# A helical minibinder on a mixed greasy and basic face of NusG

## The site and the starting design

The chemical problem here is a surface of mixed character. A greasy strip along one target helix runs into proline-containing loops, and positively charged side chains stand close by. A binder must cover the nonpolar parts without stranding polar groups, and must also deal with the charge. The target is the transcription termination/antitermination protein NusG from Eubacteriales, a factor that associates with RNA polymerase during transcription; the chain used may be only one of its domains.

No binding was measured in this work: the structures and the effects of mutations alike are computed predictions.

Target sequence: METDMKWYAIFVETGQEEKLKQLIDTLYPDDNIKILIPKRRLIERRQGKKHEVIKILFPGYVLIQTVMAVSMYYRLSRLPMVYSILKDECEPVPIRDEEMAVILSLTSEGDTIGFSEVYREGDRIVVINGPLKGLEGIIEKFDARKNRIKVCIQFLGREKRIDLGAHLVDKCRP

Starting minibinder, 68 residues: MREELYKKVSEQIKKTKTADELKKIIEFMTDDEVIMFAYILMLYFQENGGDIKKYKEYAKILRKRVNQ

Predicted starting complex, target first:
Amino acid sequence: METDMKWYAIFVETGQEEKLKQLIDTLYPDDNIKILIPKRRLIERRQGKKHEVIKILFPGYVLIQTVMAVSMYYRLSRLPMVYSILKDECEPVPIRDEEMAVILSLTSEGDTIGFSEVYREGDRIVVINGPLKGLEGIIEKFDARKNRIKVCIQFLGREKRIDLGAHLVDKCRP
Amino acid sequence: MREELYKKVSEQIKKTKTADELKKIIEFMTDDEVIMFAYILMLYFQENGGDIKKYKEYAKILRKRVNQ
Repeated sequence: METDMKWYAIFVETGQEEKLKQLIDTLYPDDNIKILIPKRRLIERRQGKKHEVIKILFPGYVLIQTVMAVSMYYRLSRLPMVYSILKDECEPVPIRDEEMAVILSLTSEGDTIGFSEVYREGDRIVVINGPLKGLEGIIEKFDARKNRIKVCIQFLGREKRIDLGAHLVDKCRP
Repeated sequence: MREELYKKVSEQIKKTKTADELKKIIEFMTDDEVIMFAYILMLYFQENGGDIKKYKEYAKILRKRVNQ
């Protein structure tokens, strides 16, 4: 029974997310710690050219699945880039299951959220393929020219509006 | 505070030339100093391209000390 394994949000100095992962891998390789730093693949235009870039989904946050015993809390909190582990007064607070389920769905193929293929049907945006398939309810708007689709998700009890990558495709598809 | 710890441990790294010296000095370090040592070592290896064998050897020593 792994009921004690839960996801927690670790607040770190911005830019130190991967270094936290590397330090944990160096110091605690035998511990049962799963680390997720969700990322998104986007297209940016620079000097008229399209470039793919990868950006962290939640800058300053590292998601860690572990048994958050008092000793684990202490061992993580003392790492040099860690500002805090989200907590309620004295207790670390797990990320809500419904919030985490969306994040895990988006990252099911890996930590980097790829492009979705979409088409417009009236005022609706229909997902044919990609990480947003089955998650159409979080879509707010789609900018086909910028290859950006804005989603609204819940993270740590707050609404976050985030751009993900998307391509406009032909609605003749099945 | 972390800046002062970083500076202190950085000076210790410069003085530590061998695995045997590392084993001796970490006996007199706090847990926070040992963790900072591991962090700085990790950064140094990544930025400057160090000897992977030496890095792995030092990391193993530091890990053992931290997890005792």

On the target, the site comprises the helix residues Lys19, Gln22, Leu23, Thr26, Leu27, Arg75 and Arg78, and the loop residues Gln16, Tyr28, Pro29, Leu79, Pro80 and Met81. The starting binder, the first incumbent, met them mainly with helices 3 and 4. On helix 3, Asp31 and Asp32 formed salt bridges with target Arg78, while Ile35, Met36, Ala38, Tyr39, Met42 and Leu43 supplied packing. On helix 4, Tyr55, Arg63 and Asn67 formed hydrogen bonds around target Thr26, Leu27 and Arg75. Arg2, on helix 1, reached target Pro80.

## Helices 3 and 4 around Leu27

The incumbent was changed by A38N, on helix 3. What followed for predicted binding was severe impairment, and the incumbent was kept. Ala38 had packed against target Leu27; the model could not place Asn38 with confidence. A likely reason is that a polar amide suits a greasy neighbor such as Leu27 poorly.

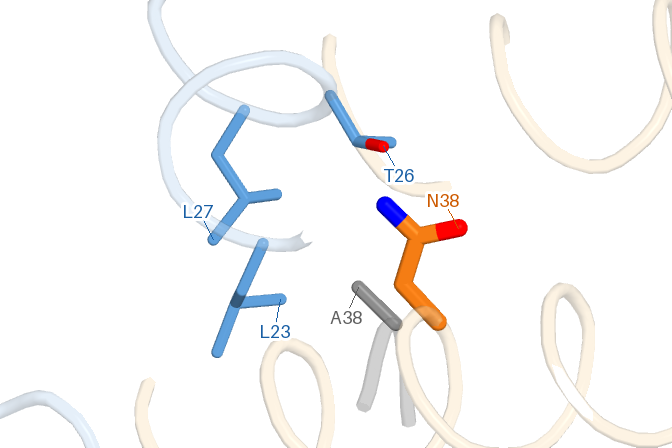
Close-up of A38N, with the old side chain in gray, the new one in orange, and target residues Leu23, Thr26 and Leu27 in blue. In every panel, a dashed line is a polar contact in that particular model; the text counts only contacts that most of the models share.

If R63T, on helix 4, were tested, it should come out far behind the incumbent, which therefore stayed in place. Arg63 had hydrogen-bonded to the backbone of target Thr26 and packed on Leu27 and Pro29. Thr63 was modelled with those same contacts, so they do not explain the drop. Elsewhere, the Asp31 salt bridge with target Arg78 and the Ala38 packing on Leu27 disappeared, while Asn67 gained packing on Tyr28. The loss of Arg63's positive charge may also have mattered.

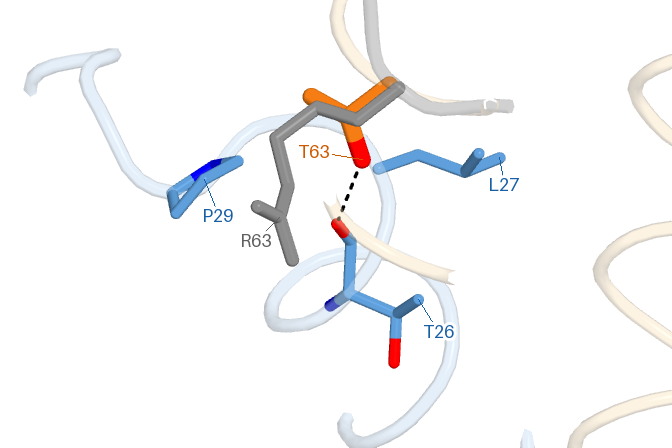
Close-up of R63T, with target residues Thr26, Leu27 and Pro29.

Against the incumbent, the A38F mutant lost heavily on predicted affinity and was not carried forward. Phe38 packed on target Thr26 as well as Leu27, and Val66 of the binder gained packing on Leu27. In exchange, Met42 lost its packing on target Lys19 and Tyr55 its hydrogen bond to Thr26. The ring is much larger than alanine's methyl group, and its bulk probably disturbed neighboring contacts.

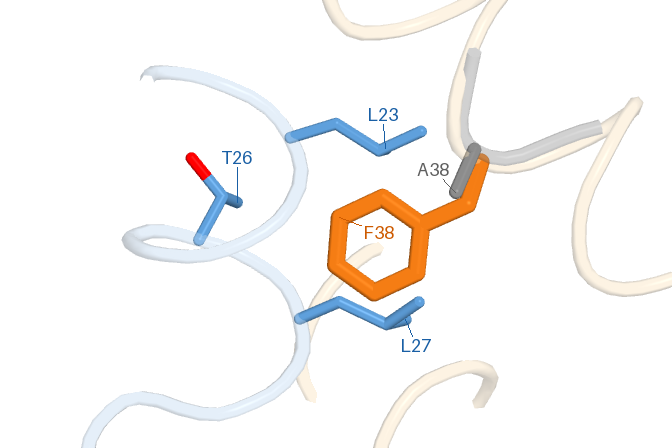
Close-up of A38F, with target residues Leu23, Thr26 and Leu27.

## Helix 3 from Pro80 to the basic side chains

For the M36A mutant, the predicted strength of binding shrank, and the incumbent remained. Met36, on helix 3, had packed on target Pro80, whereas Ala36 made no lasting contact with the target. The simplest inference is size: alanine offers too little nonpolar surface to replace methionine here.

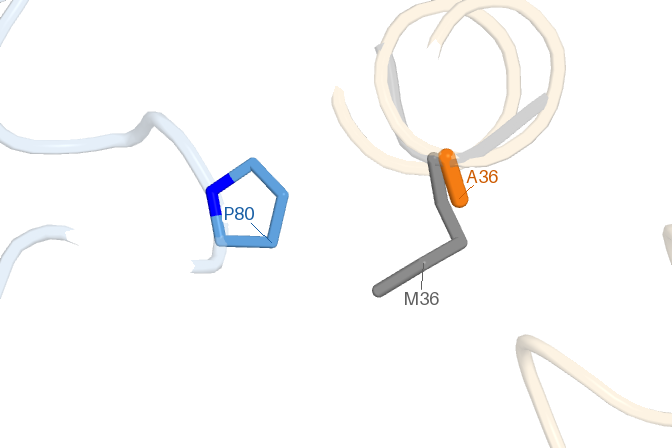
Close-up of M36A, with target residue Pro80.

Our model estimated that D31N + L43M, both on helix 3, left binding about unchanged, so neither mutation was adopted. The Asp31 salt bridge with target Arg78 gave way to a marginal contact from the uncharged Asn31. Leu43 had packed on target Lys19, and Met43 only grazed it. Perhaps neither original contact contributed much, but the pair does not show whether one mutation offset the other.

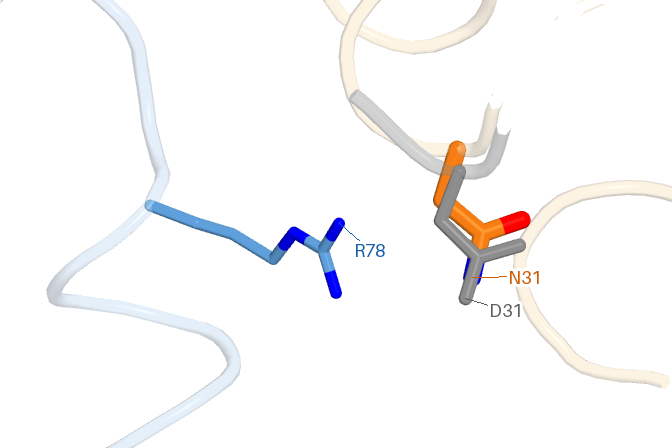
Close-up of D31N, with target residue Arg78.

## Helix 4 beside Tyr28, and helix 1

V66N yielded a binder that was predicted to grip the target far less firmly than the incumbent, which was retained. On helix 4, Val66 had touched target Leu27 and Tyr28 only lightly. Asn66 formed a hydrogen bond to Tyr28, yet on helix 3 Ile35 lost its packing on target Arg78 and Met36 its packing on Pro80. The new polar contact apparently did not repay the lost packing.

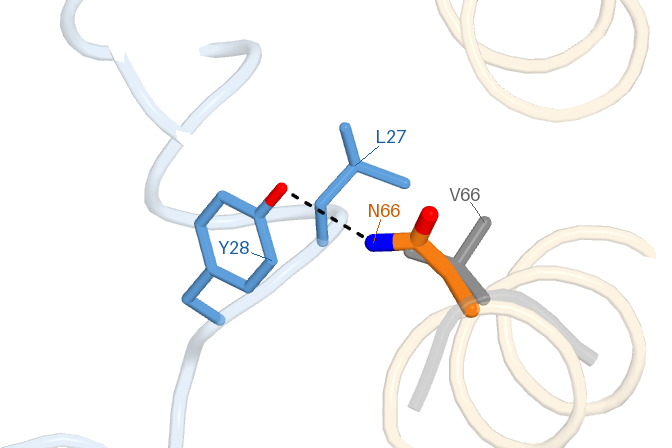
Close-up of V66N, with target residues Leu27 and Tyr28.

The incumbent was then changed by I13Y, on helix 1. What followed for predicted binding was enhancement, and this mutant became the new incumbent. Neither Ile13 nor Tyr13 made a lasting contact with the target. The one recorded gain was packing of the binder's Tyr55 on target Thr26. That does not explain how a residue away from the interface helped, so the cause remains open.

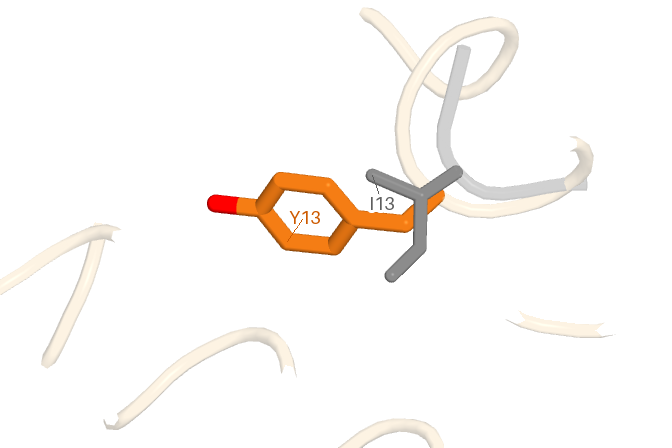
Close-up of I13Y, where no target residue is close enough to be drawn.

## Two loops of the target, near Pro80 and Pro29

If R2M + Y39R were tested, the double mutant should come out far behind the incumbent, which was left unchanged. Arg2, on helix 1, had packed on target Pro80. Tyr39, on helix 3, had hydrogen-bonded to Gln16 and packed on Leu23, Pro80 and Met81. Neither replacement was placed reliably. Exchanging an aromatic ring for a charged chain in greasy surroundings is a plausible cause, but the two mutations were not separated.

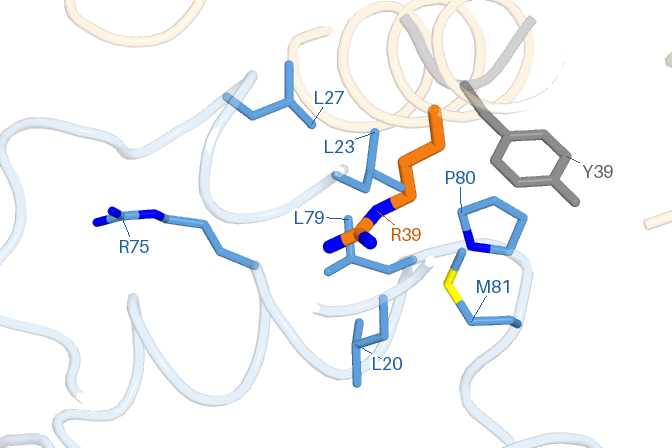
Close-up of Y39R, the mutant laid onto the earlier design's pose, with target residues Leu20, Leu23, Leu27, Arg75, Leu79, Pro80 and Met81.

Against the incumbent, the R63Y mutant lost heavily on predicted affinity and was set aside. Tyr63 kept the packing on target Pro29 and gained a hydrogen bond to Asp30, but gave up Arg63's hydrogen bond to the Thr26 backbone and its packing on Leu27. Nearby, Val66 gained packing on Tyr28, and Asn67 gained hydrogen bonds to the Leu27 backbone and Arg75. Packing of Asp31 on Arg78 and of Tyr55 on Thr26 was lost. An uncharged ring probably cannot stand in for a positive charge near Asp30.

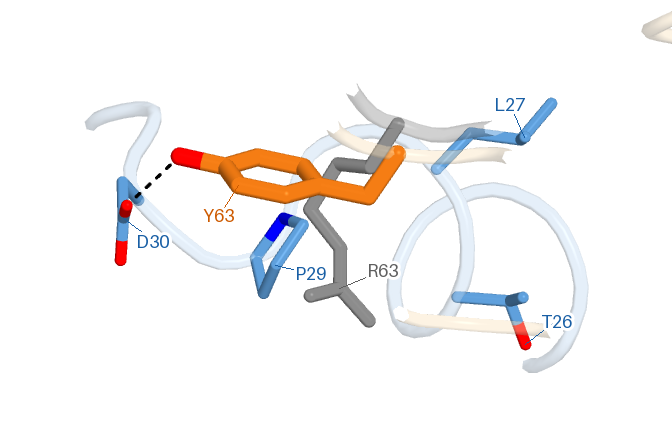
Close-up of R63Y, with target residues Thr26, Leu27, Pro29 and Asp30.

## The loop before helix 3, and the helix 3 face

For the F28Y mutant, the predicted strength of binding persisted at about the same level, and the incumbent stood. Position 28 of the binder lies in a loop, and neither Phe28 nor Tyr28 there held a contact with the target. Asn67 gained a hydrogen bond to the backbone of target Leu27, with no visible benefit overall.

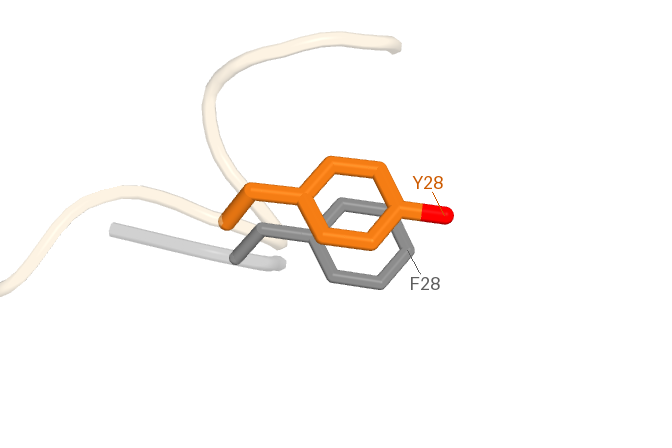
Close-up of F28Y, where no target residue is close enough to be drawn.

Our model estimated that D32Y, on helix 3, greatly diminished binding, so Asp32 was retained. Its salt bridge with target Arg78 vanished, and Tyr32 found no stable contact. Asp31 also lost packing on Arg78, Ile35 on Leu79 and Ala38 on Leu27. In return, the Val66 backbone formed a hydrogen bond to Arg78, and Asn67 packed on Tyr28 and hydrogen-bonded to Arg75. The missing negative charge opposite Arg78 is the likeliest reason for the drop.

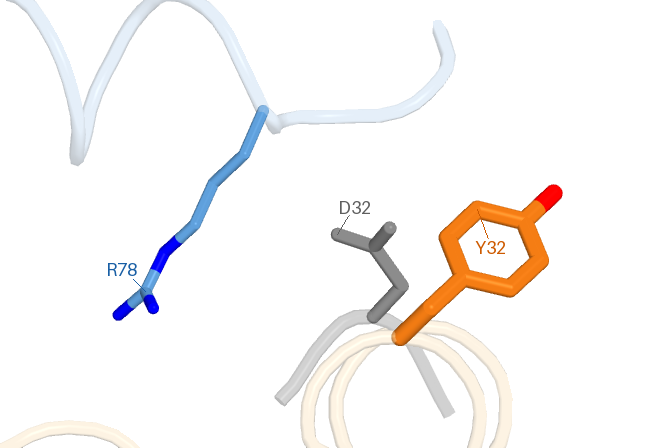
Close-up of D32Y, with target residue Arg78.

A38V yielded a binder that was predicted to grip the target less firmly than the incumbent, and the mutation was dropped. Val38 packed on target Leu23, Thr26 and Leu27, more residues than Ala38 had reached. Meanwhile, Asp31 lost packing on Arg78, Ile35 on Leu79 and Tyr55 on Thr26. Even this modest increase in size seems to have cost more around position 38 than it earned there.

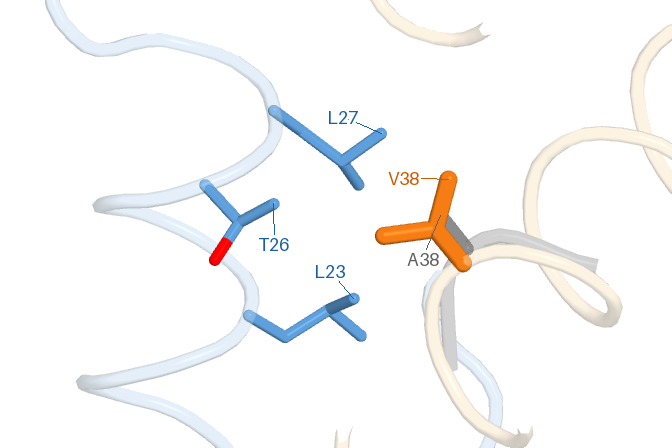
Close-up of A38V, with target residues Leu23, Thr26 and Leu27.

The incumbent was next changed by D31I, on helix 3. What followed for predicted binding was enhancement, and D31I was carried forward together with I13Y. Asp31 had both packed on target Arg78 and formed a salt bridge with it; Ile31 kept only the packing. Val66 gained packing on Tyr28, and Asn67 a hydrogen bond to Arg75. Isoleucine may suit the nonpolar part of the arginine side chain, while Asp32 still supplied a negative charge.

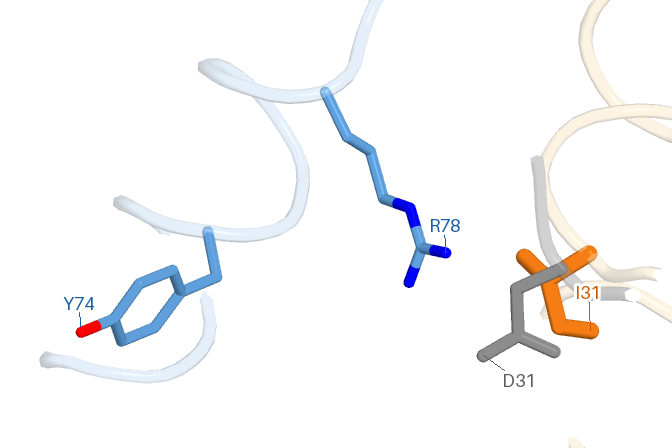
Close-up of D31I, with target residues Tyr74 and Arg78.

## Helix 4 away from the target, and the Gln22 contact

If K56N, on helix 4, were tested, it should come out level with the incumbent, which was not replaced. Neither Lys56 nor Asn56 held a contact with the target, and no other contact changed. With nothing altered at the interface, a neutral prediction is unsurprising.

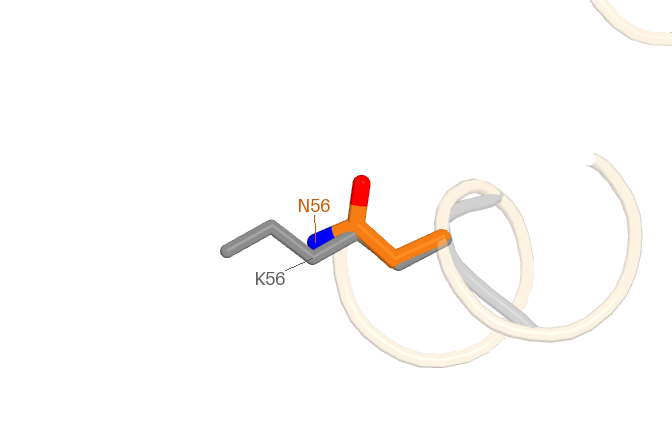
Close-up of K56N, where no target residue is close enough to be drawn.

Against the incumbent, the Q12L + Q46N mutant won on predicted affinity and became the new incumbent. On helix 1, position 12 had no steady target contact before or after. On helix 3, Asn46 preserved Gln46's hydrogen bond to target Gln22 with a shorter side chain. Ile35 exchanged packing on Leu79 for packing on Pro80, and Asn67 gained packing on Tyr28. Ala38 lost its packing on Leu27, and Tyr55 its hydrogen bond to Thr26. These mixed changes do not account for the gain, nor can it be assigned to either mutation.

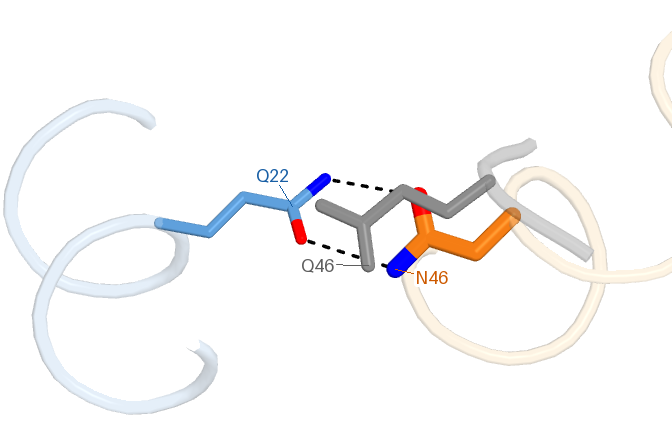
Close-up of Q46N, with target residue Gln22.

## Position 63 beside Thr26, Pro29 and Asp30

For the R63K mutant, the predicted strength of binding persisted, about equal to the incumbent's, and Arg63 was kept. Lys63 gave up the hydrogen bond to the Thr26 backbone and the packing on Leu27, but held on to Pro29 and formed a salt bridge with target Asp30. Arg2 regained packing on Pro80 and a hydrogen bond to its backbone. Ile35 moved its packing from Pro80 back to Leu79, and Asn67 lost its packing on Tyr28. The retained positive charge probably explains why the change was tolerated.

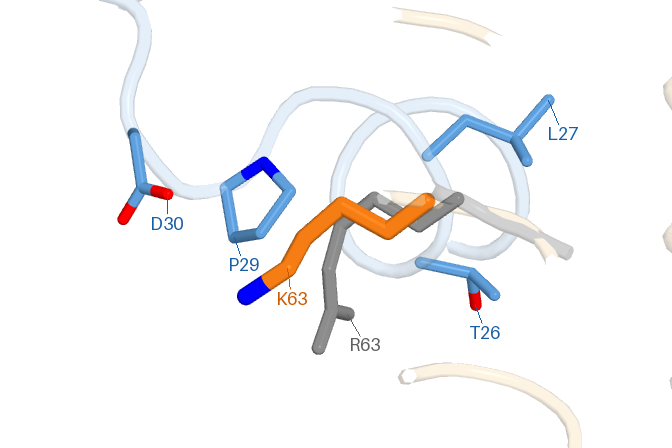
Close-up of R63K, with target residues Thr26, Leu27, Pro29 and Asp30.

Our model estimated that M36Q + R63H strongly diminished binding, and the incumbent was unchanged. Met36 had packed on target Pro80, and Arg63 had made its usual contacts with Thr26, Leu27 and Pro29. Neither Gln36 nor His63 could be placed with confidence. Glutamine is more polar than methionine, and histidine is smaller than arginine and often uncharged. Either change could have hurt, and their shares are unknown.

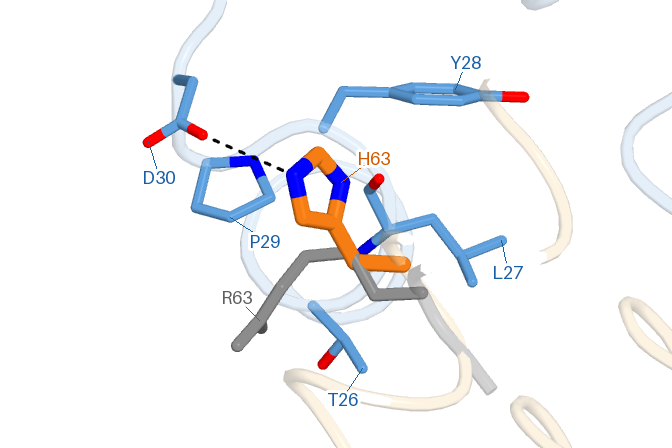
Close-up of R63H, with target residues Thr26, Leu27, Tyr28, Pro29 and Asp30.

R63E yielded a binder that was predicted to grip the target far less firmly than the incumbent, which held its place. Glu63 still packed on target Leu27 and Pro29, but the hydrogen bond to the Thr26 backbone was gone, as was Asn67's packing on Tyr28. The new side chain also put a negative charge close to Asp30, and repulsion between like charges is the probable reason.

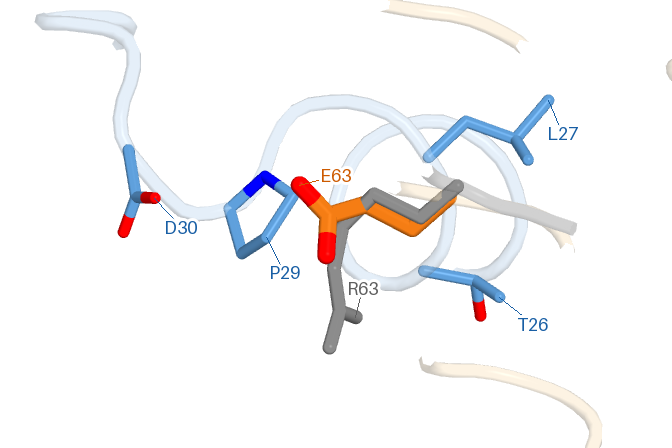
Close-up of R63E, with target residues Thr26, Leu27, Pro29 and Asp30.

## The assembled interface

The overall best design was the incumbent carrying I13Y, D31I, Q12L and Q46N. Its predicted binding was far better than that of the starting design, and its interface was modelled with confidence. Ile31 and Asp32 met target Arg78, Tyr39 spanned Gln16, Leu23, Pro80 and Met81, and Arg63 and Asn67 held the stretch from Thr26 to Pro29 along with Arg75.

Final design: MREELYKKVSELYKKTKTADELKKIIEFMTIDEVIMFAYILMLYFNENGGDIKKYKEYAKILRKRVNQ

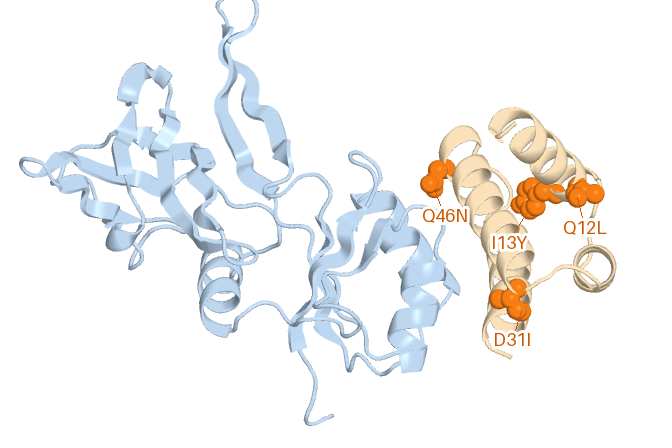
The whole final complex, with the target in pale blue, the binder in pale orange, and the side chains that differ from the start as orange spheres.

## What this target wants from a binder

The predictions favor a positive side chain at position 63, near target Asp30. Arginine and lysine came out level, while threonine, tyrosine and glutamate were all far worse; histidine was too, though only alongside M36Q. They also favor aspartate at position 32, opposite Arg78. Position 31 needs no charge of its own, and isoleucine was preferred there.

Beside Leu27, position 38 calls for something small and nonpolar: alanine outranked asparagine, phenylalanine and valine. Valine was likewise preferred to asparagine at position 66. Methionine at position 36 is favored for covering Pro80, since alanine was worse. Tyrosine at position 39 has the contacts of an anchor, but its only replacement was tested together with R2M. Asparagine at position 46 keeps the hydrogen bond to Gln22, although its benefit cannot be separated from that of Q12L. Ile35, Met42 and Asn67 also make contacts in the final model, but were never varied.

What the predictions disfavor is added bulk at position 38, polar side chains facing Leu27, and loss or reversal of charge at position 63. New contacts alone were a poor guide, since several mutants gained them and still fell behind. Positions away from the target deserve attention too: I13Y was predicted to help without touching it, for reasons the contacts do not reveal.